Q: What is the target?

A: It is a bacterial toxin of the RelE/ParE family, part of a toxin-antitoxin system. The site is mostly helical, with hydrophobic side chains bordered by charged ones.

Q: Here is the target sequence: MKPLSFHPEIAIDIKGSYNWYEKQLEGLGKEFLYELENGFEAIQNFPNAWANYQYDFKRYILNKFPFSIIYKESNEEIFIIVVMHNSRKPNYWADRII

And here is the starting binder, a nanobody: QVQLVESGGGLVQPGGSLRLSCAASGFTISDATMTWVRQAPGKGPEWIADIDDIGAFFRDDSTKGRFTISRDNAKNTLYLQMTSLKPEDTALYYCTAVRLVLTPTRLFSDYRGPGTQVTVSS

Predicted starting complex, target first:
């Protein structure tokens, strides 16, 4: 299994959504975080199993929440570039690519 | 390492006031969602309020308007100001923190302090 690495802004991506879900219902934000953990594990175990997305990235769609994990596998690691709401356009994270 | 240490509890008469503190070490509280929780004997935990970068959010209607959550980032300390205390406010009060850690096996950690006892009695 290749190690995961995270774009520095991933913490911001996740924190806002966690807080929003906790405001909707106590514990829902933690469920969101657990679903993300399961998604990262699935990507790490099966990095080629998920759909192609833009800019040579792949997209893992969460089961219970309308969010996606966007990532790219290299020879040495799996890079997580964004955790985004499914309704967002991909160009808002394009400056992270380079 | 991460520690949360509550203080400021004690015995108080009905109608009285207390300010609880939760001193954090090993992480910066502005990086976490901080929460006050209370638990009375024989009851499950009750979430009182949380605070993040946007502000405070109260979940317990019975304390809304009587309790105020705040933080002092310079002192790395969370506060719960309690007023108009009632016997039903008697409980162990503790703080929790949810902080992102972003590792392959754990995305977040949550922490809980040992709590401080508040007893409201004549």
């Amino acid at each position: 299994m290749k190690p995961l690495s995270f774009h520095p802004e991933i913490a911001i991506d996740i924190k806002g959504s966690y807080n929003w879900y906790e405001k909707q219902l106590e514990g829902l934000g933690k469920e969101f975080l657990y679903e993300l953990e399961n998604g990262f594990e699935a990507i790490q175990n099966f990095p080629n199993a998920w759909a192609n997305y833009q800019y040579d990235f792949k997209r893992y769609i969460l089961n219970k929440f309308p969010f996606s994990i966007i990532y790219k596998e290299s020879n040495e690691e799996i890079f997580i570039i964004v955790v985004m709401h499914n309704s967002r356009k991909p160009n808002y994270w394009a400056d992270r690519i380079i | 390492q991460v520690q949360l240490v509550e203080s400021g509890g004690g015995l108080v008469q009905p109608g009285g006031s207390l300010r609880l503190s939760c001193a954090a070490s090993g992480f910066t509280i502005s990086d976490a969602t901080m929460t006050w929780v209370r638990q009375a004997p024989g009851k499950g935990p009750e979430w009182i309020a949380d605070i993040d970068d946007i502000g405070a959010f109260f979940r317990d209607d019975s304390t809304k308007g009587r309790f105020t959550i705040s933080r002092d980032n310079a002192k790395n300390t969370l506060y719960l100001q309690m007023t108009s205390l009632k016997p039903e406010d008697t409980a162990l009060y503790y703080c929790t923190a949810v902080r992102l850690v972003l590792t392959p096996t754990r995305l977040f950690s949550d922490y809980r302090g040992p709590g401080t006892q508040v007893t409201v009695s004549s």

How do they fit together?

A: All structures and binding outcomes here are computed, and none is measured. The binder's CDR3 loop lies against hydrophobic target residues including I14, L33 and F40, while CDR1 and CDR2 meet the more polar stretch from K15 to K23. Numbering runs sequentially along each chain, without an antibody scheme. Every change is to the binder, and each variant is compared with the baseline, the best design so far.

Q: Binder D31 grazes target K15, while R59 forms a salt bridge with target E22 and a hydrogen bond to its backbone. Is D31→Y + R59→N a stronger binder than the baseline, or a weaker one?

A: A weaker one, by prediction, and it cannot be placed reliably on the target. Losing the salt bridge may matter, but the two changes cannot be separated here.

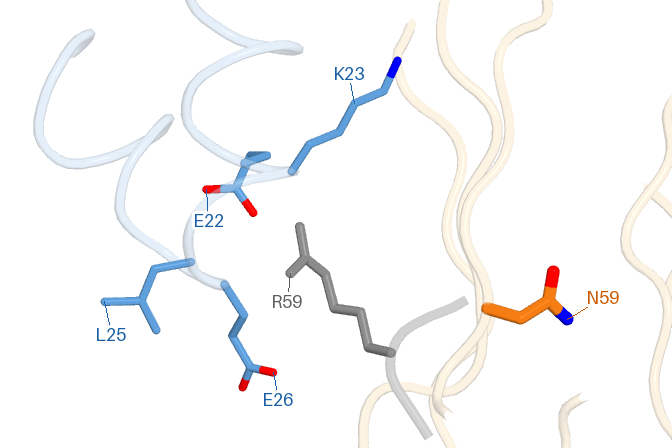
R59→N laid onto the earlier pose near target E22, K23 and E26, with the old side chain gray, the new one orange and target residues blue. These views use one predicted model apiece and draw its polar contacts as dashes; a bond that most other predictions lack is treated as absent in the text.

Q: Does R59→S alone, replacing that same partner of target E22, affect binding?

A: It seems to: predicted binding weakens, again with an uncertain pose. Serine and asparagine are both short and neutral, which suggests that this position needs arginine's reach and charge.

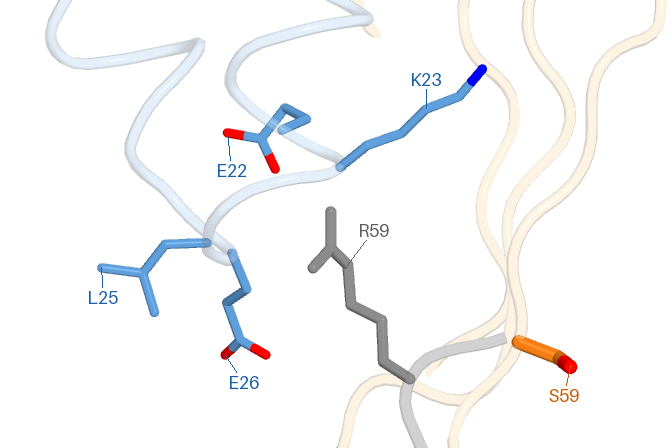
R59→S laid onto the earlier pose near target E22, K23 and E26.

Q: P104 in CDR3 only brushes target Q44. Would P104→G disrupt binding?

A: No, it is predicted to enhance binding, and G104 enters the baseline. The glycine just skims target L4 and F6, but binder T105 now rests on target F40 and E41, and binder F108 on target K30. Removing proline's constraint probably lets the loop settle closer.

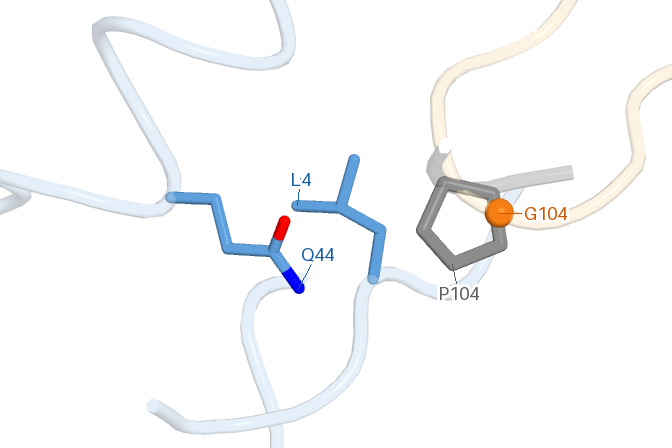
P104→G with target L4 and Q44.

Q: D110 in CDR3 lies against target K30 and forms a salt bridge with it. With D110→E, would binding get stronger?

A: No, it is expected to stay about the same, so D110 remains. Glutamate makes the same contacts, and the flexible lysine can presumably accommodate either length.

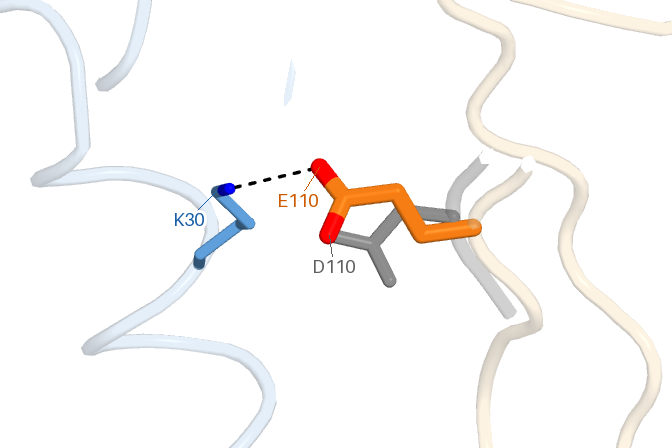
D110→E with target K30.

Q: In CDR3, L100 touches target I14, K15 and L33. Binder L107 sits among target I14, L33, L36, E37 and F40, with a backbone hydrogen bond to E37. Is L100→I + L107→I stronger or weaker than the baseline?

A: Far stronger in the predictions, and both changes carry forward. I100 adds target A11, while I107 keeps the same partners. Isoleucine branches nearer the backbone and may fit this surface better, though this variant cannot say which change is responsible.

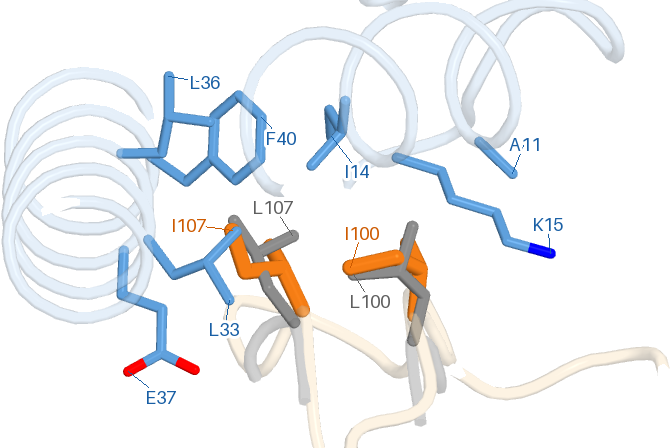
L100→I + L107→I with target A11, I14, L33, L36 and F40.

Q: I54 in CDR2 has no lasting contact with the target. Does I54→V affect binding?

A: It doesn't appear to in the predictions, and I54 stays. Valine only grazes target K23, so the position probably contributes little.

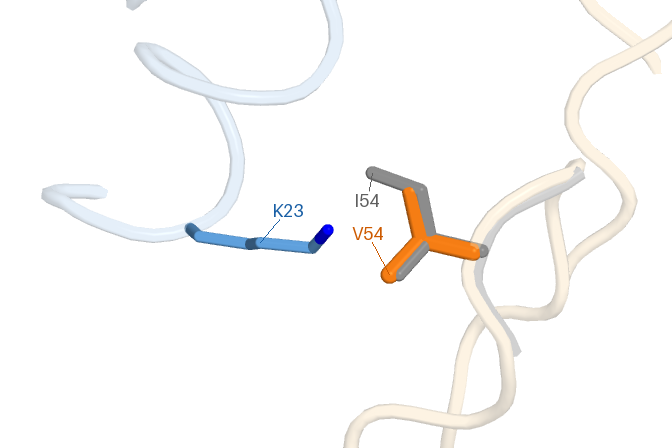
I54→V with target K23.

Q: F57 in CDR2 leans on target K23, and binder I107 occupies the patch around target I14, L36 and F40. Would F57→Y + I107→E disrupt binding?

A: Yes, predicted binding is severely disrupted, and no dependable pose emerges. Burying a negative charge among hydrophobic residues, beside target E37, is the likeliest cause, although the tyrosine could contribute.

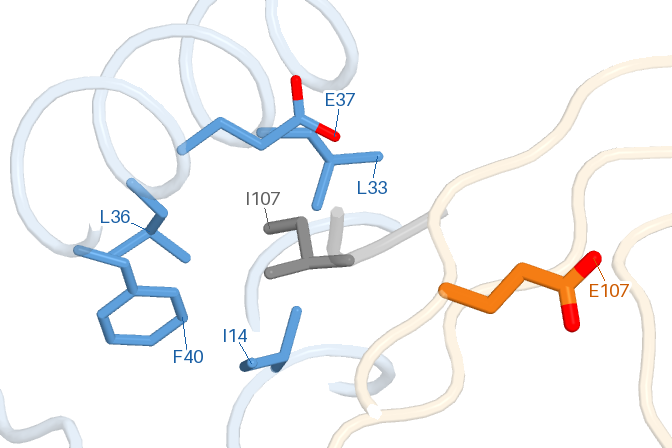
I107→E laid onto the earlier pose among target I14, L33, L36, E37 and F40.

Q: T105 in CDR3 rests on target F40 and E41. If the binder carried T105→A, would it bind more strongly?

A: Yes, modelled binding gets stronger, and A105 joins the baseline. Alanine touches the same two residues, so the contacts alone don't explain the gain. A small side chain without a hydroxyl may sit more comfortably against the aromatic ring.

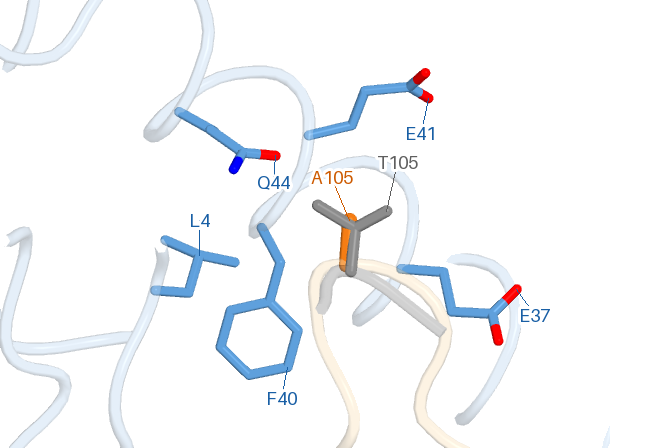
T105→A with target F40, E41 and Q44.

Q: V98 in CDR3 lies against target Y18. Does V98→E make a stronger binder or a weaker one?

A: A far weaker one, as computed. Glutamate still touches Y18, and binder L102 gains target F40. However, binder T33 and D52 lose their packing against target Y18 and N19, respectively, and a backbone hydrogen bond from binder D31 to target K15 disappears. A charge in this nonpolar spot seems to unsettle the neighbouring loops.

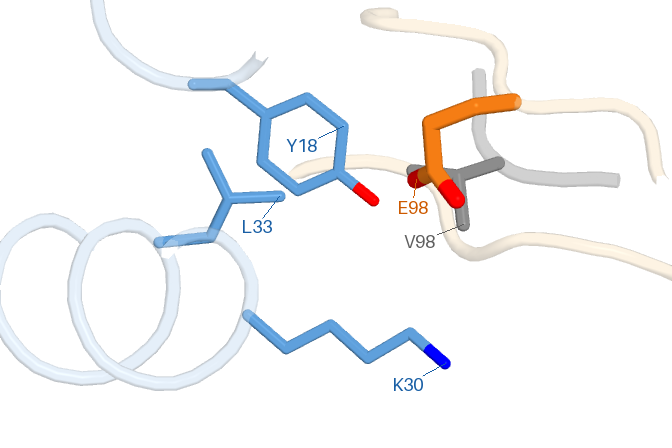
V98→E with target Y18, K30 and L33.

Q: In the present baseline, D110 still forms its salt bridge with target K30. Does D110→E affect binding in this setting?

A: It doesn't appear to: predicted binding is about level, so D110 is kept. Glutamate retains the bridge and adds packing against K30, and binder R106 gains a salt bridge with target E41. Extra contacts evidently need not make a better design.

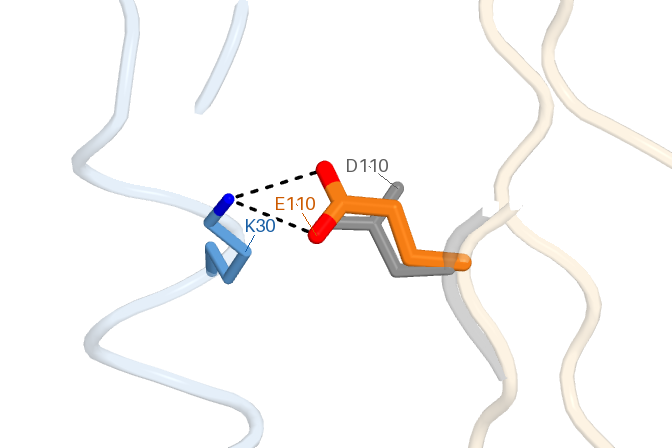
D110→E beside target K30.

Q: Binder A105 touches target F40 and E41. Would A105→P disrupt binding?

A: Yes, binding is predicted to suffer. Proline keeps both contacts and adds target L4, but binder D31 loses its hydrogen bond to target K15. The ring's bulk or rigidity may shift how the binder sits.

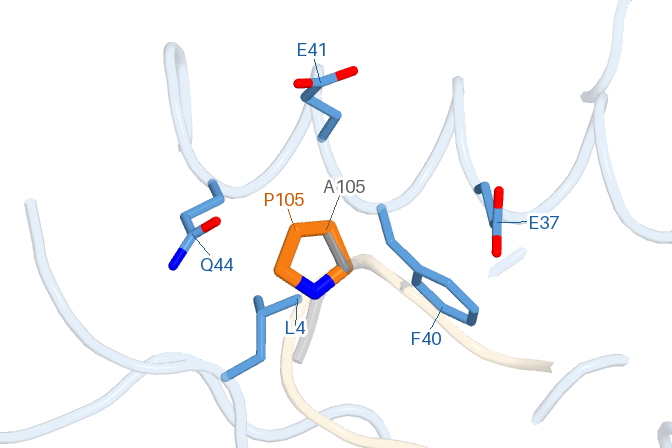
A105→P with target L4, F40 and E41.

Q: Binder I100 fits against target A11, I14, K15 and L33. Would I100→F strengthen binding?

A: No, it is expected to weaken instead. Phenylalanine trades target A11 for Y18, while binder D31 loses its bond to target K15 and binder D52 loses a salt bridge with target K23. The ring is probably too large for the space.

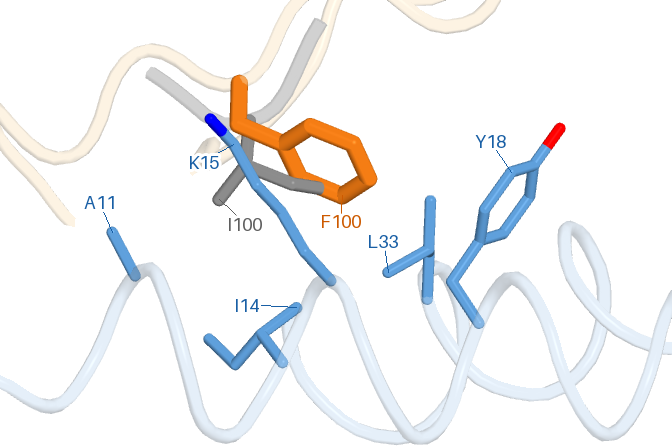
I100→F with target A11, I14, K15, Y18 and L33.

Q: Binder F57 leans on target K23, and F108 in CDR3 covers target K30, L33, Y34 and E37. Is F57→I + F108→R stronger or weaker than the baseline?

A: Far weaker, by prediction. I57 has no stable contact, and R108 packs only against K30 and L33, with a backbone hydrogen bond to E37. Polar contacts in CDR2 also rearrange, and binder T33 comes off target Y18. Losing either aromatic ring could be responsible.

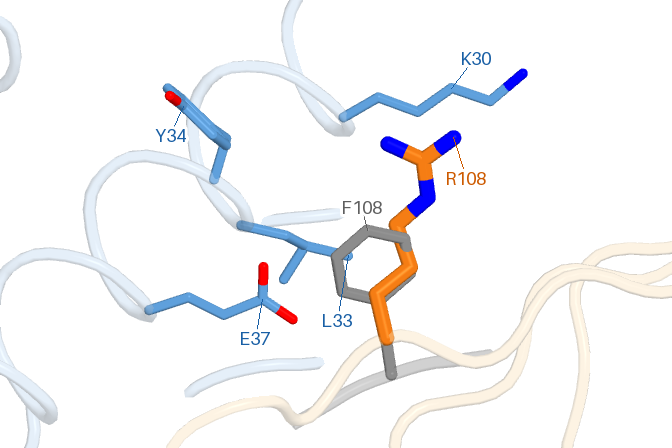
F108→R with target K30, L33, Y34 and E37.

Q: L102 in CDR3 nestles against target F6, I10 and A11. Does L102→N affect binding?

A: It seems to: modelled binding weakens sharply. Asparagine keeps only F6. Since it is close to leucine in size, its polarity is the likely problem on this hydrophobic patch.

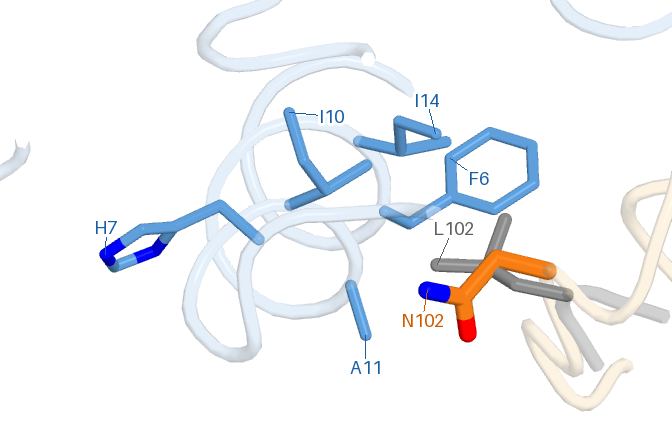
L102→N with target F6, I10 and A11.

Q: Binder I107 contacts target I14, L33, L36, E37 and F40. Would going back with I107→L disrupt binding?

A: Yes, and the predicted loss is large. Leucine keeps the backbone hydrogen bond but no longer reaches I14. Binder A105 also leaves target F40 and E41, and binder D31 loses its bond to target K15. Isoleucine's shape appears to seat the loop, which suggests that position 107 contributes to the earlier paired gain.

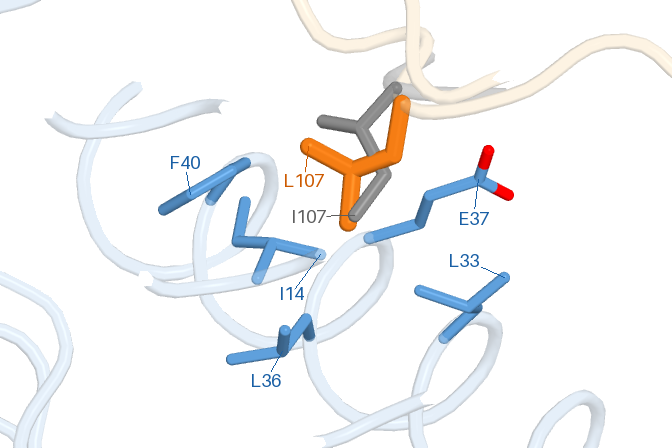
I107→L with target I14, L33, L36, E37 and F40.

Q: Binder A105 sits against target F40 and E41. With A105→S, would binding get stronger?

A: No, it is predicted to weaken, although serine keeps both contacts. Serine and threonine both rank below alanine, so a hydroxyl here may give up water without finding a good partner.

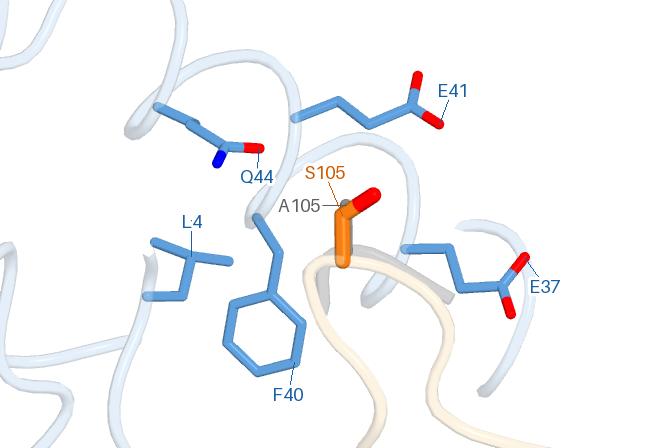
A105→S with target F40, E41 and Q44.

Q: Which design is best overall?

A: The one carrying L100→I + P104→G + T105→A + L107→I. It is predicted to bind far better than the start, and its interface is modelled with confidence.

Its sequence is: QVQLVESGGGLVQPGGSLRLSCAASGFTISDATMTWVRQAPGKGPEWIADIDDIGAFFRDDSTKGRFTISRDNAKNTLYLQMTSLKPEDTALYYCTAVRIVLTGARIFSDYRGPGTQVTVSS

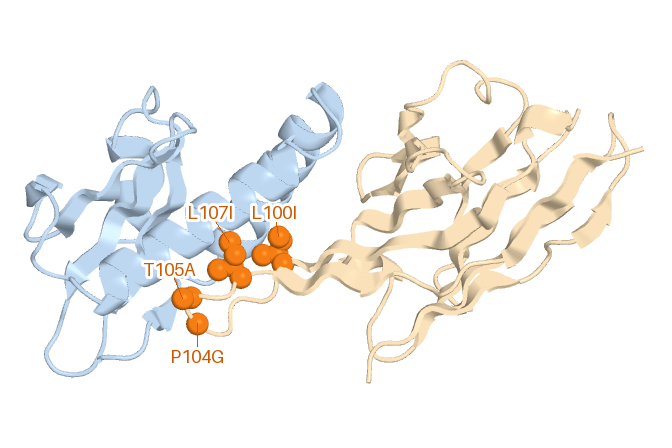
The final complex, with the target pale blue, the binder pale orange and the side chains that differ from the start as orange spheres.

Q: What does this target want from a binder?

A: The predictions favor a closely fitted, hydrophobic CDR3. That means isoleucine at binder positions 100 and 107 around target I14 and L33, leucine at 102 against target F6, I10 and A11, and valine at 98 against target Y18. Within the loop, they prefer glycine to proline at 104, and small, nonpolar alanine at 105.

Around that core, they favor keeping binder R59 paired with target E22, while either acidic residue at binder position 110 suits target K30. The binder's aromatic F57 and F108 look worth retaining, though neither is assessed alone.

They disfavor charged or polar side chains in the hydrophobic contacts, a bulky ring at 100, leucine at 107, a hydroxyl or proline at 105, and short neutral residues at 59.